Q: The target is a LAGLIDADG homing endonuclease domain-containing protein from Thermofilaceae: MSREPLRRVSYTERKSKKAEHGGVVQVCHFYPYTYSKKPEVSAVCPWSELVLFAESLGARLSGKRSLRVGDGVYKRLLVFGVVRERIRDPSKAGELREIVAGLDEYELHFWFAKFIAATERGRQALNRPARAFRVLYGLD

The starting nanobody, numbered sequentially, is: QLQLVESGGGLVQAGGSMRLSCAASGSISNLSMGWHRQAPGKQRELVAAILLEIGPYDDSVKGRFTISRDNTKNTVYLQMNSLKVEDTAVYYCARGGLSRRRASYWGQGTQVTVSS

Structure prediction before any mutation:
């Protein structure tokens, strides 16, 4: 019970035709376990912003392109990344970090679960390693 | 302290629509906001939430409920369509990031009654 599995977040780079990205975007990948082969969610989010948020939550980098984090930090990073992908104004990132950091456990699980359920990869990953989680939080 | 006042409830026939409003005493632009409901004999449950200006709607409400906000009016809305008798409850507006254990966290709510 006191030994929570670590979760992994990493990123890759991809070409983008949008001028605002300078031709390259970073895609953050959220893995339910450090050994997972497929992410349960991926989101276009600057890696440096994700790292900044992780550090503000007390996490430390485990490598240049990856984080290994506990459940609470992982869920906040995932919620941040998915919402960050949808906003256009970079100055909102600070507000977003404060809001997501301040979510209580019930609200955090609500958003986390909705984002997981909305993606094909997230459903596949959640179905295998996190089924008990879905039942616990009523996420059929 | 931020005060939230719910309004817009009433009696409606099944299949009908209703829009609830939540007027805030101050800015809500940097807050997560949510609508909760409590049916007779049941625990309060979160129905819909909005994070920043983004809030994907959950398939669990089947496209029937829509949460939105107007930050210039410090107001959050819940549009409820295709109402069912099971939607009968007192509806409460709440901000995120505060302890739900505080009695002052919850307002009076607004009653929604759906008749068949």
């Amino acid at each position: 019970m006191s030994r929570e599995p670590l979760r992994r977040v990493s990123y890759t780079e991809r070409k983008s035709k949008k001028a605002e990205h300078g031709g390259v975007v970073q895609v953050c990948h959220f893995y339910p376990y450090t050994y997972s082969k497929k992410p349960e969610v991926s989101a276009v989010c600057p890696w440096s912003e994700l790292v900044l948020f992780a550090e503000s939550l007390g996490a430390r980098l485990s490598g240049k392109r990856s984080l290994r984090v506990g459940d609470g930090v992982y869920k906040r990073l995932l919620v941040f990344g998915v919402v960050r992908e949808r906003i256009r104004d970079p100055s909102k990132a600070g507000e977003l970090r404060e809001i997501v950091a301040g979510l209580d456990e019930y609200e955090l699980h609500f958003w986390f679960a909705k984002f997981i359920a909305a993606t094909e990869r997230g459903r596949q990953a959640l179905n295998r390693p996190a089924r008990a989680f879905r039942v616990l939080y009523g996420l059929d | 302290q931020l005060q939230l006042v719910e309004s817009g409830g009433g009696l409606v026939q099944a299949g009908g629509s209703m829009r609830l409003s939540c007027a805030a005493s101050g800015s809500i632009s940097n807050l997560s906001m949510g609508w909760h409901r409590q049916a007779p004999g049941k625990q309060r449950e979160l129905v819909a939430a909005i994070l920043l200006e983004i809030g994907p709607y959950d398939d669990s409400v089947k496209g029937r409920f829509t949460i939105s906000r107007d930050n210039t009016k410090n107001t959050v809305y819940l549009q409820m369509n295709s109402l069912k008798v099971e939607d009968t409850a007192v509806y409460y507006c709440a901000r995120g990031g505060l302890s739900r254990r505080r009695a002052s966290y919850w307002g009076q709510g607004t009653q929604v009654t759906v008749s068949s």

A: All structures and binding outcomes here are computed predictions, not assay results.

Q: Suppose S29T/L31T/S32R is present. Does the nanobody become a poorer binder?

A: Yes, a far poorer one by prediction, so the start remains our reference, the best design so far. These CDR1 residues originally graze target Glu95, Ile99, Leu103 and Glu107. The variant has no reliable pose to explain the loss.

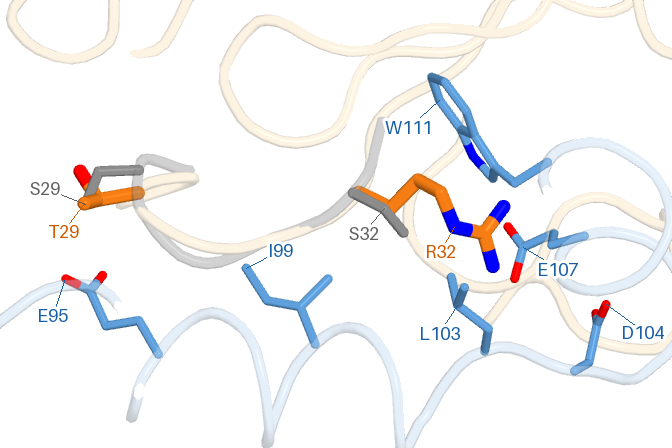
S32R and S29T overlaid on the earlier pose near target Glu95, Ile99 and Glu107, with old side chains gray, new ones orange and target residues blue. Dashes in these pictures mark polar contacts in a single prediction; the description keeps to bonds found in a majority of the models.

Q: Does N30H/A49F/R100M gain or lose affinity?

A: It loses predicted affinity. In the reference, binder Asn30 meets target Glu95, Ala49 sits against target Phe110 and Trp111, and Arg100 pairs with target Asp104. Crowding at 49 is plausible, but the variant cannot be placed confidently.

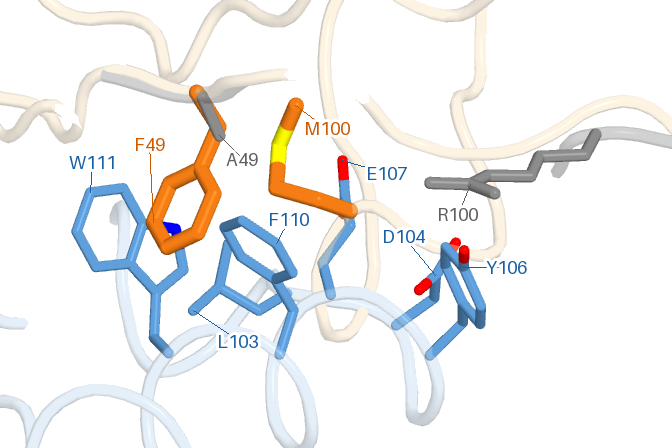
A49F and R100M overlaid on the earlier pose near target Asp104, Phe110 and Trp111.

Q: Does N30K/L31Y/I54F improve affinity?

A: Yes, predicted affinity improves, making this the reference. In a shifted pose, binder Lys30 trades target Glu95 for a salt bridge with Glu98. Phe54 keeps target Arg86 and exchanges Val83 for Phe115, while Tyr31 still only brushes target Ile99. No mutation earns the credit alone.

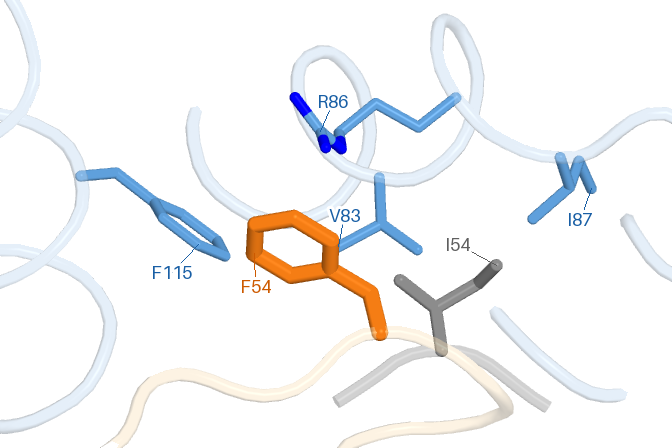
I54F beside target Val83, Arg86 and Phe115.

Q: Does P56Q leave binding intact?

A: Yes, and it improves modelled binding, so it is kept. Proline touches only target Trp111; glutamine reaches Phe110 and Lys114 too. The pose shifts, and binder Asp59 gains a salt bridge to target Lys114. A longer, polar side chain probably suits this border between aromatic and charged surface.

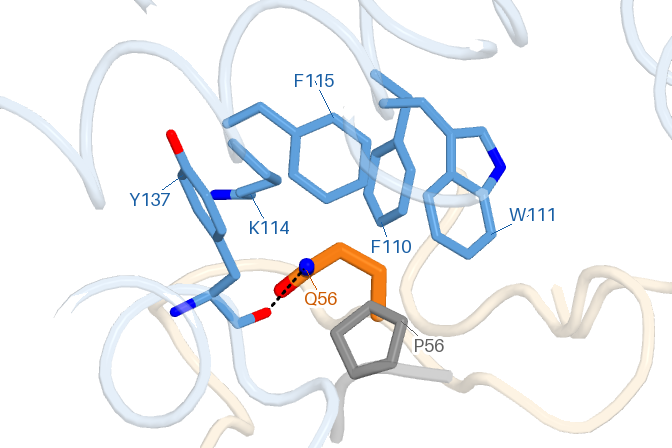
P56Q beside target Phe110, Trp111 and Lys114.

Q: Does S32D/D58S/G97E improve binding, or is it a liability?

A: It is a severe predicted liability, with no dependable pose. All three original residues make only glancing contacts. New acids near target Ile99, Leu103 and Glu107 might suffer burial or repulsion.

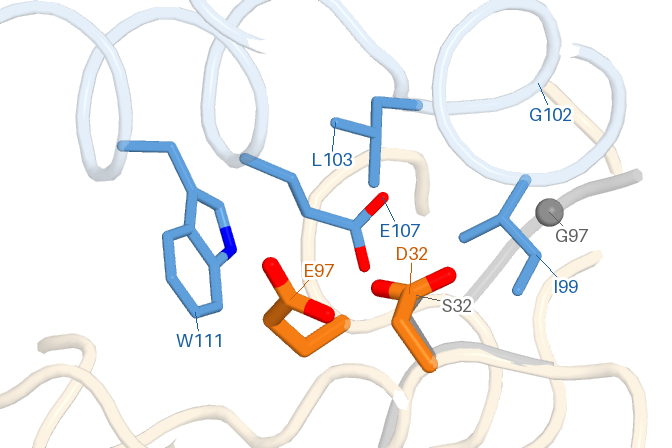
S32D and G97E overlaid on the earlier pose near target Ile99, Leu103 and Glu107.

Q: Does K30Y give better affinity than the reference has?

A: No, much poorer computed affinity. In this reference binder Lys30 only skims target Glu95 and Ile99, and the variant lacks a trustworthy pose. Contacts explain little, though positive charge may suit this acidic neighborhood.

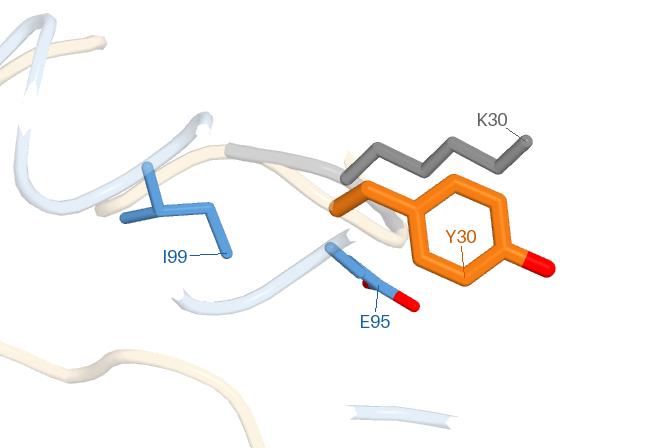
K30Y overlaid on the earlier pose near target Glu95 and Ile99.

Q: Suppose the next step is S32N/A49W/G97Q. Is binding poorer?

A: Yes, far poorer in the model, despite added contacts. Binder Asn32 and the Gln97 backbone hydrogen-bond to target Glu107, which Trp49 also reaches, while binder Leu46 loses target Tyr106. The small originals may simply fit better.

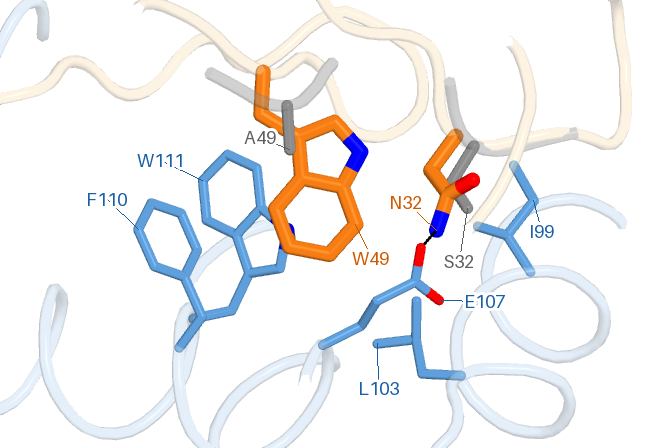
A49W and S32N beside target Leu103, Glu107, Phe110 and Trp111.

Q: Does E53D/F54I/G96N/A103E gain or lose affinity?

A: It gains predicted affinity and becomes the reference. Binder Asp53 forms a salt bridge with target Lys92, which the longer glutamate only grazed. Restored Ile54 retains target Val83 and Arg86, while binder Asn96 hardly touches the target and Glu103 makes no steady contact. Binder Leu51, Leu98 and Ser99 gain target Val83, Phe110 and Asp104, respectively. The mutations' effects cannot be separated.

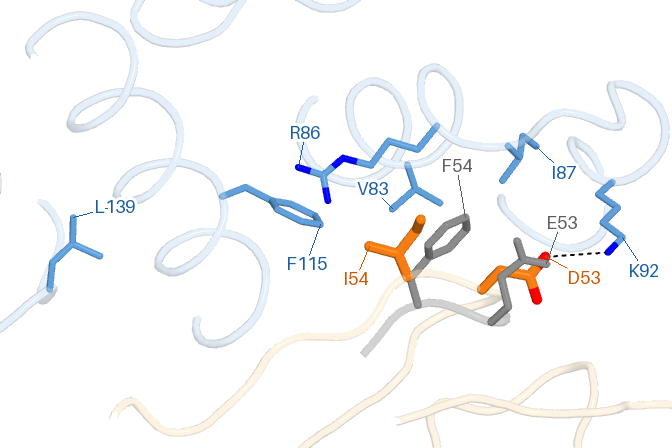
F54I and E53D beside target Val83, Arg86 and Lys92.

Q: Can you tell me whether Q56F improves affinity?

A: Predicted affinity drops sharply. Phenylalanine keeps target Trp111 and Phe115 but loses Phe110 and Lys114, and binder Asp59 loses its salt bridge. Glutamine's polar tip may be better company for the lysine.

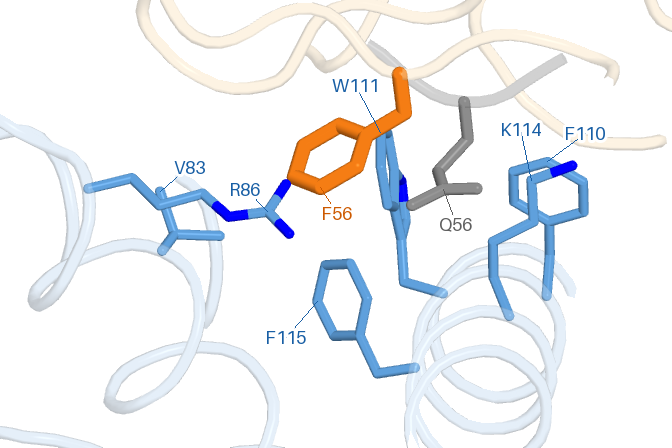
Q56F beside target Phe110, Trp111, Lys114 and Phe115.

Q: Does D53E/Y57D/R100F/R101H leave binding intact?

A: Yes, predicted binding is essentially untouched, and the reference stays. Binder residue 53 trades target Lys92 for Ile87, while 57 keeps its backbone hydrogen bond to target Lys114. Positions 100 and 101 give up target Asp104, Glu105 and Tyr106. The contacts do not explain why this costs so little.

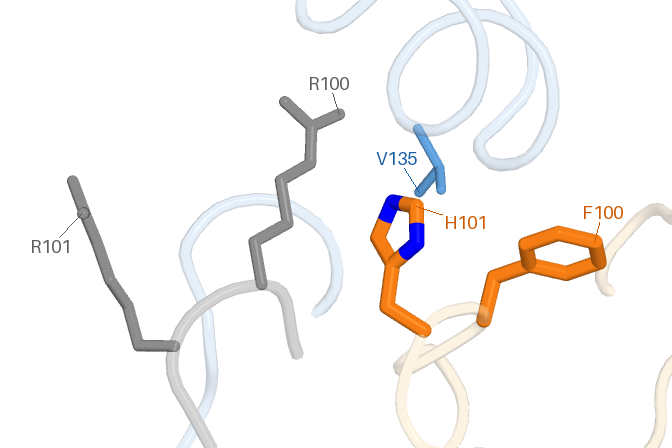
R101H and R100F near target Val135, with the old binder overlaid on the new pose.

Q: Is K30N/Q56P/N96S an improvement or a liability?

A: A major liability, as modelled. Binder residue 30's salt bridge to target Glu98 becomes a hydrogen bond, and Pro56 loses all of glutamine's packing as the pose shifts. Ser96 gains a hydrogen bond to target Glu107. The result fits the earlier benefit of Gln56 without isolating it.

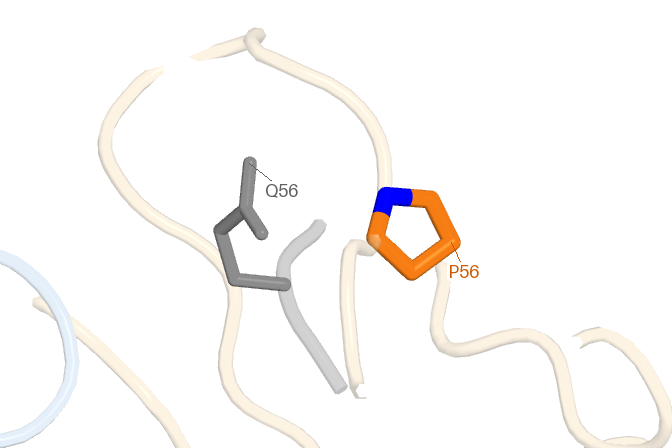
Q56P, with the old binder overlaid on the new pose.

Q: Does L51Y give better affinity than the reference?

A: No, poorer predicted affinity. Binder Leu51 nestles among target Val83, Ile99, Val100 and Trp111. Tyrosine instead meets target Glu107, Phe110, Trp111 and Tyr137 in a different pose, suggesting it is too large or polar for the original hydrophobic site.

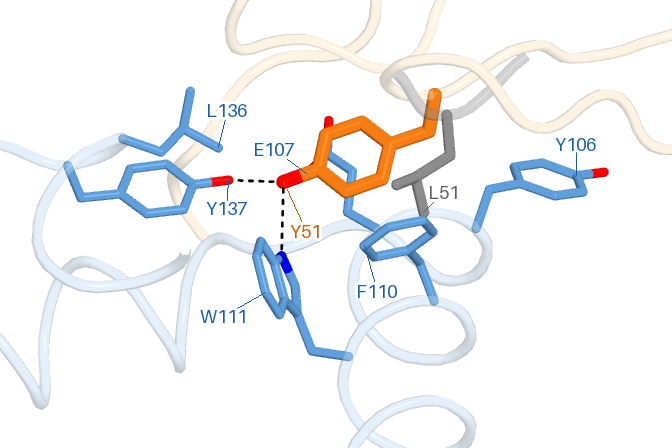
L51Y near target Glu107, Phe110, Trp111 and Tyr137, with the old binder overlaid on the new pose.

Q: Suppose I54W is present. Is this a poorer binder?

A: Yes, it is expected to be much poorer. Tryptophan still touches target Val83 and Arg86, but the pose shifts and CDR3 loses contacts with target Asp104, Tyr106 and Glu107. Its bulk may displace that loop indirectly.

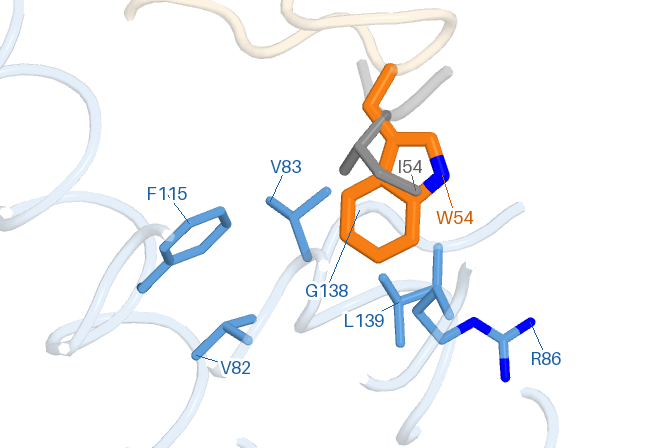
I54W beside target Val83, Arg86 and Phe115.

Q: Does L52Y gain or lose affinity?

A: It loses computed affinity. Leucine lies against target Ile87, Glu95 and Leu96; tyrosine keeps only Ile87 and adds Val83. In the shifted pose, binder Leu51 loses some original contacts and Asp53 its salt bridge, so the ring seems to unsettle its neighbors.

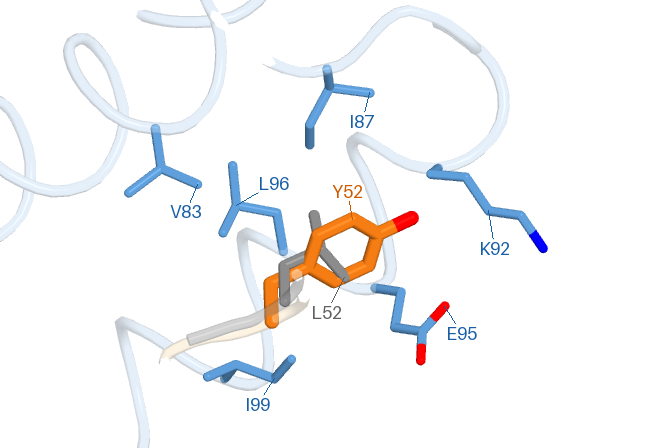
L52Y beside target Val83, Ile87, Glu95 and Leu96.

Q: Does S32M/L51Y/G55Y/S99T improve affinity?

A: No, predicted affinity falls steeply, leaving no credible pose. This step repeats the unfavorable L51Y, enlarges binder Ser32 and Gly55 beside target Trp111, and replaces Ser99, which hydrogen-bonds to target Asp104. Any of these could contribute.

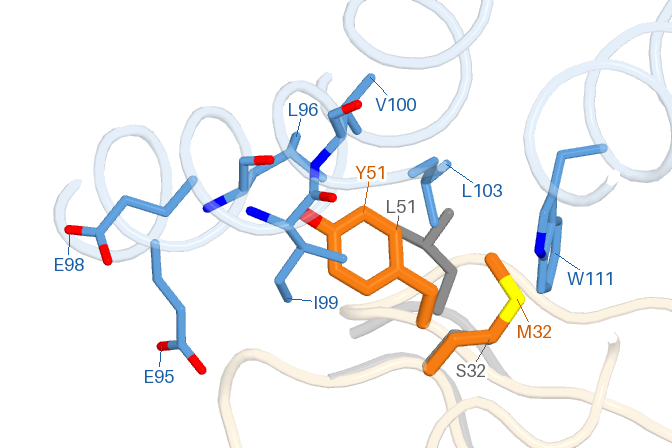
L51Y and S32M overlaid on the earlier pose near target Ile99, Val100, Leu103 and Trp111.

Q: Does A49I/I50V/R102M leave binding intact?

A: No, it impairs modelled binding. Binder positions 49 and 50 keep their contacts, but Met102 loses arginine's salt bridge to target Glu107 and hydrogen bond to the target Gly102 backbone. Binder Lys30 also loses its salt bridge. Lost charge or added bulk at 49 could be responsible.

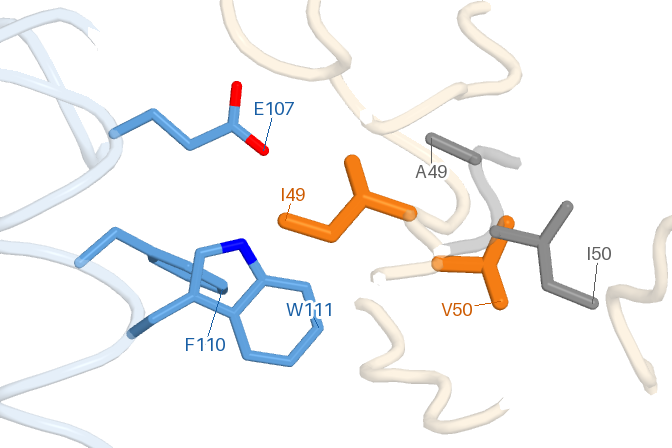
A49I and I50V beside target Glu107, Phe110 and Trp111.

Q: Which design is best overall?

A: The one carrying N30K/L31Y/E53D/P56Q/G96N/A103E, predicted to bind far better than the start, with a moderately confident interface: QLQLVESGGGLVQAGGSMRLSCAASGSISKYSMGWHRQAPGKQRELVAAILLDIGQYDDSVKGRFTISRDNTKNTVYLQMNSLKVEDTAVYYCARNGLSRRRESYWGQGTQVTVSS

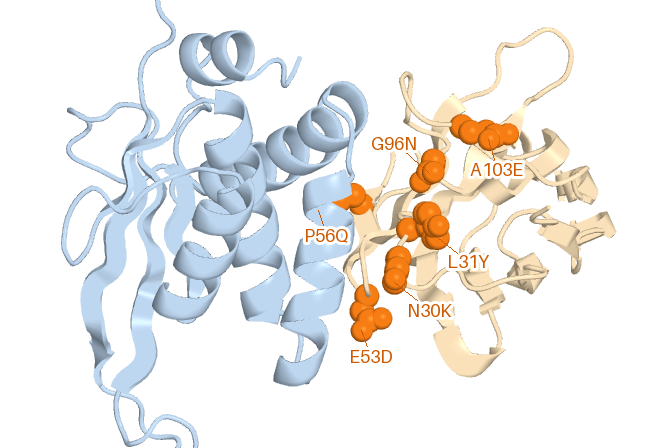
The final complex, with target pale blue, binder pale orange and side chains differing from the start as orange spheres.

Q: What does this target want from a binder?

A: The predictions favor medium-sized aliphatic side chains, binder Leu51, Leu52 and Ile54, on the hydrophobic surface around target Val83, Ile87, Ile99 and Trp111. Binder Gln56, the only gain isolated by a single mutation, beats proline and phenylalanine beside target Phe110 and Lys114.

Around that core, the favored design pairs opposite charges: binder Lys30, Asp53, Asp59 and Arg102 with target Glu98, Lys92, Lys114 and Glu107, respectively. Binder Arg100 and Arg101 appear replaceable, at least in one combination.

The predictions argue against tyrosine at binder positions 30, 51 and 52, and tryptophan at 54. They also favor keeping binder Ser32, Ala49 and Gly97 small, though that evidence comes only from combined mutations.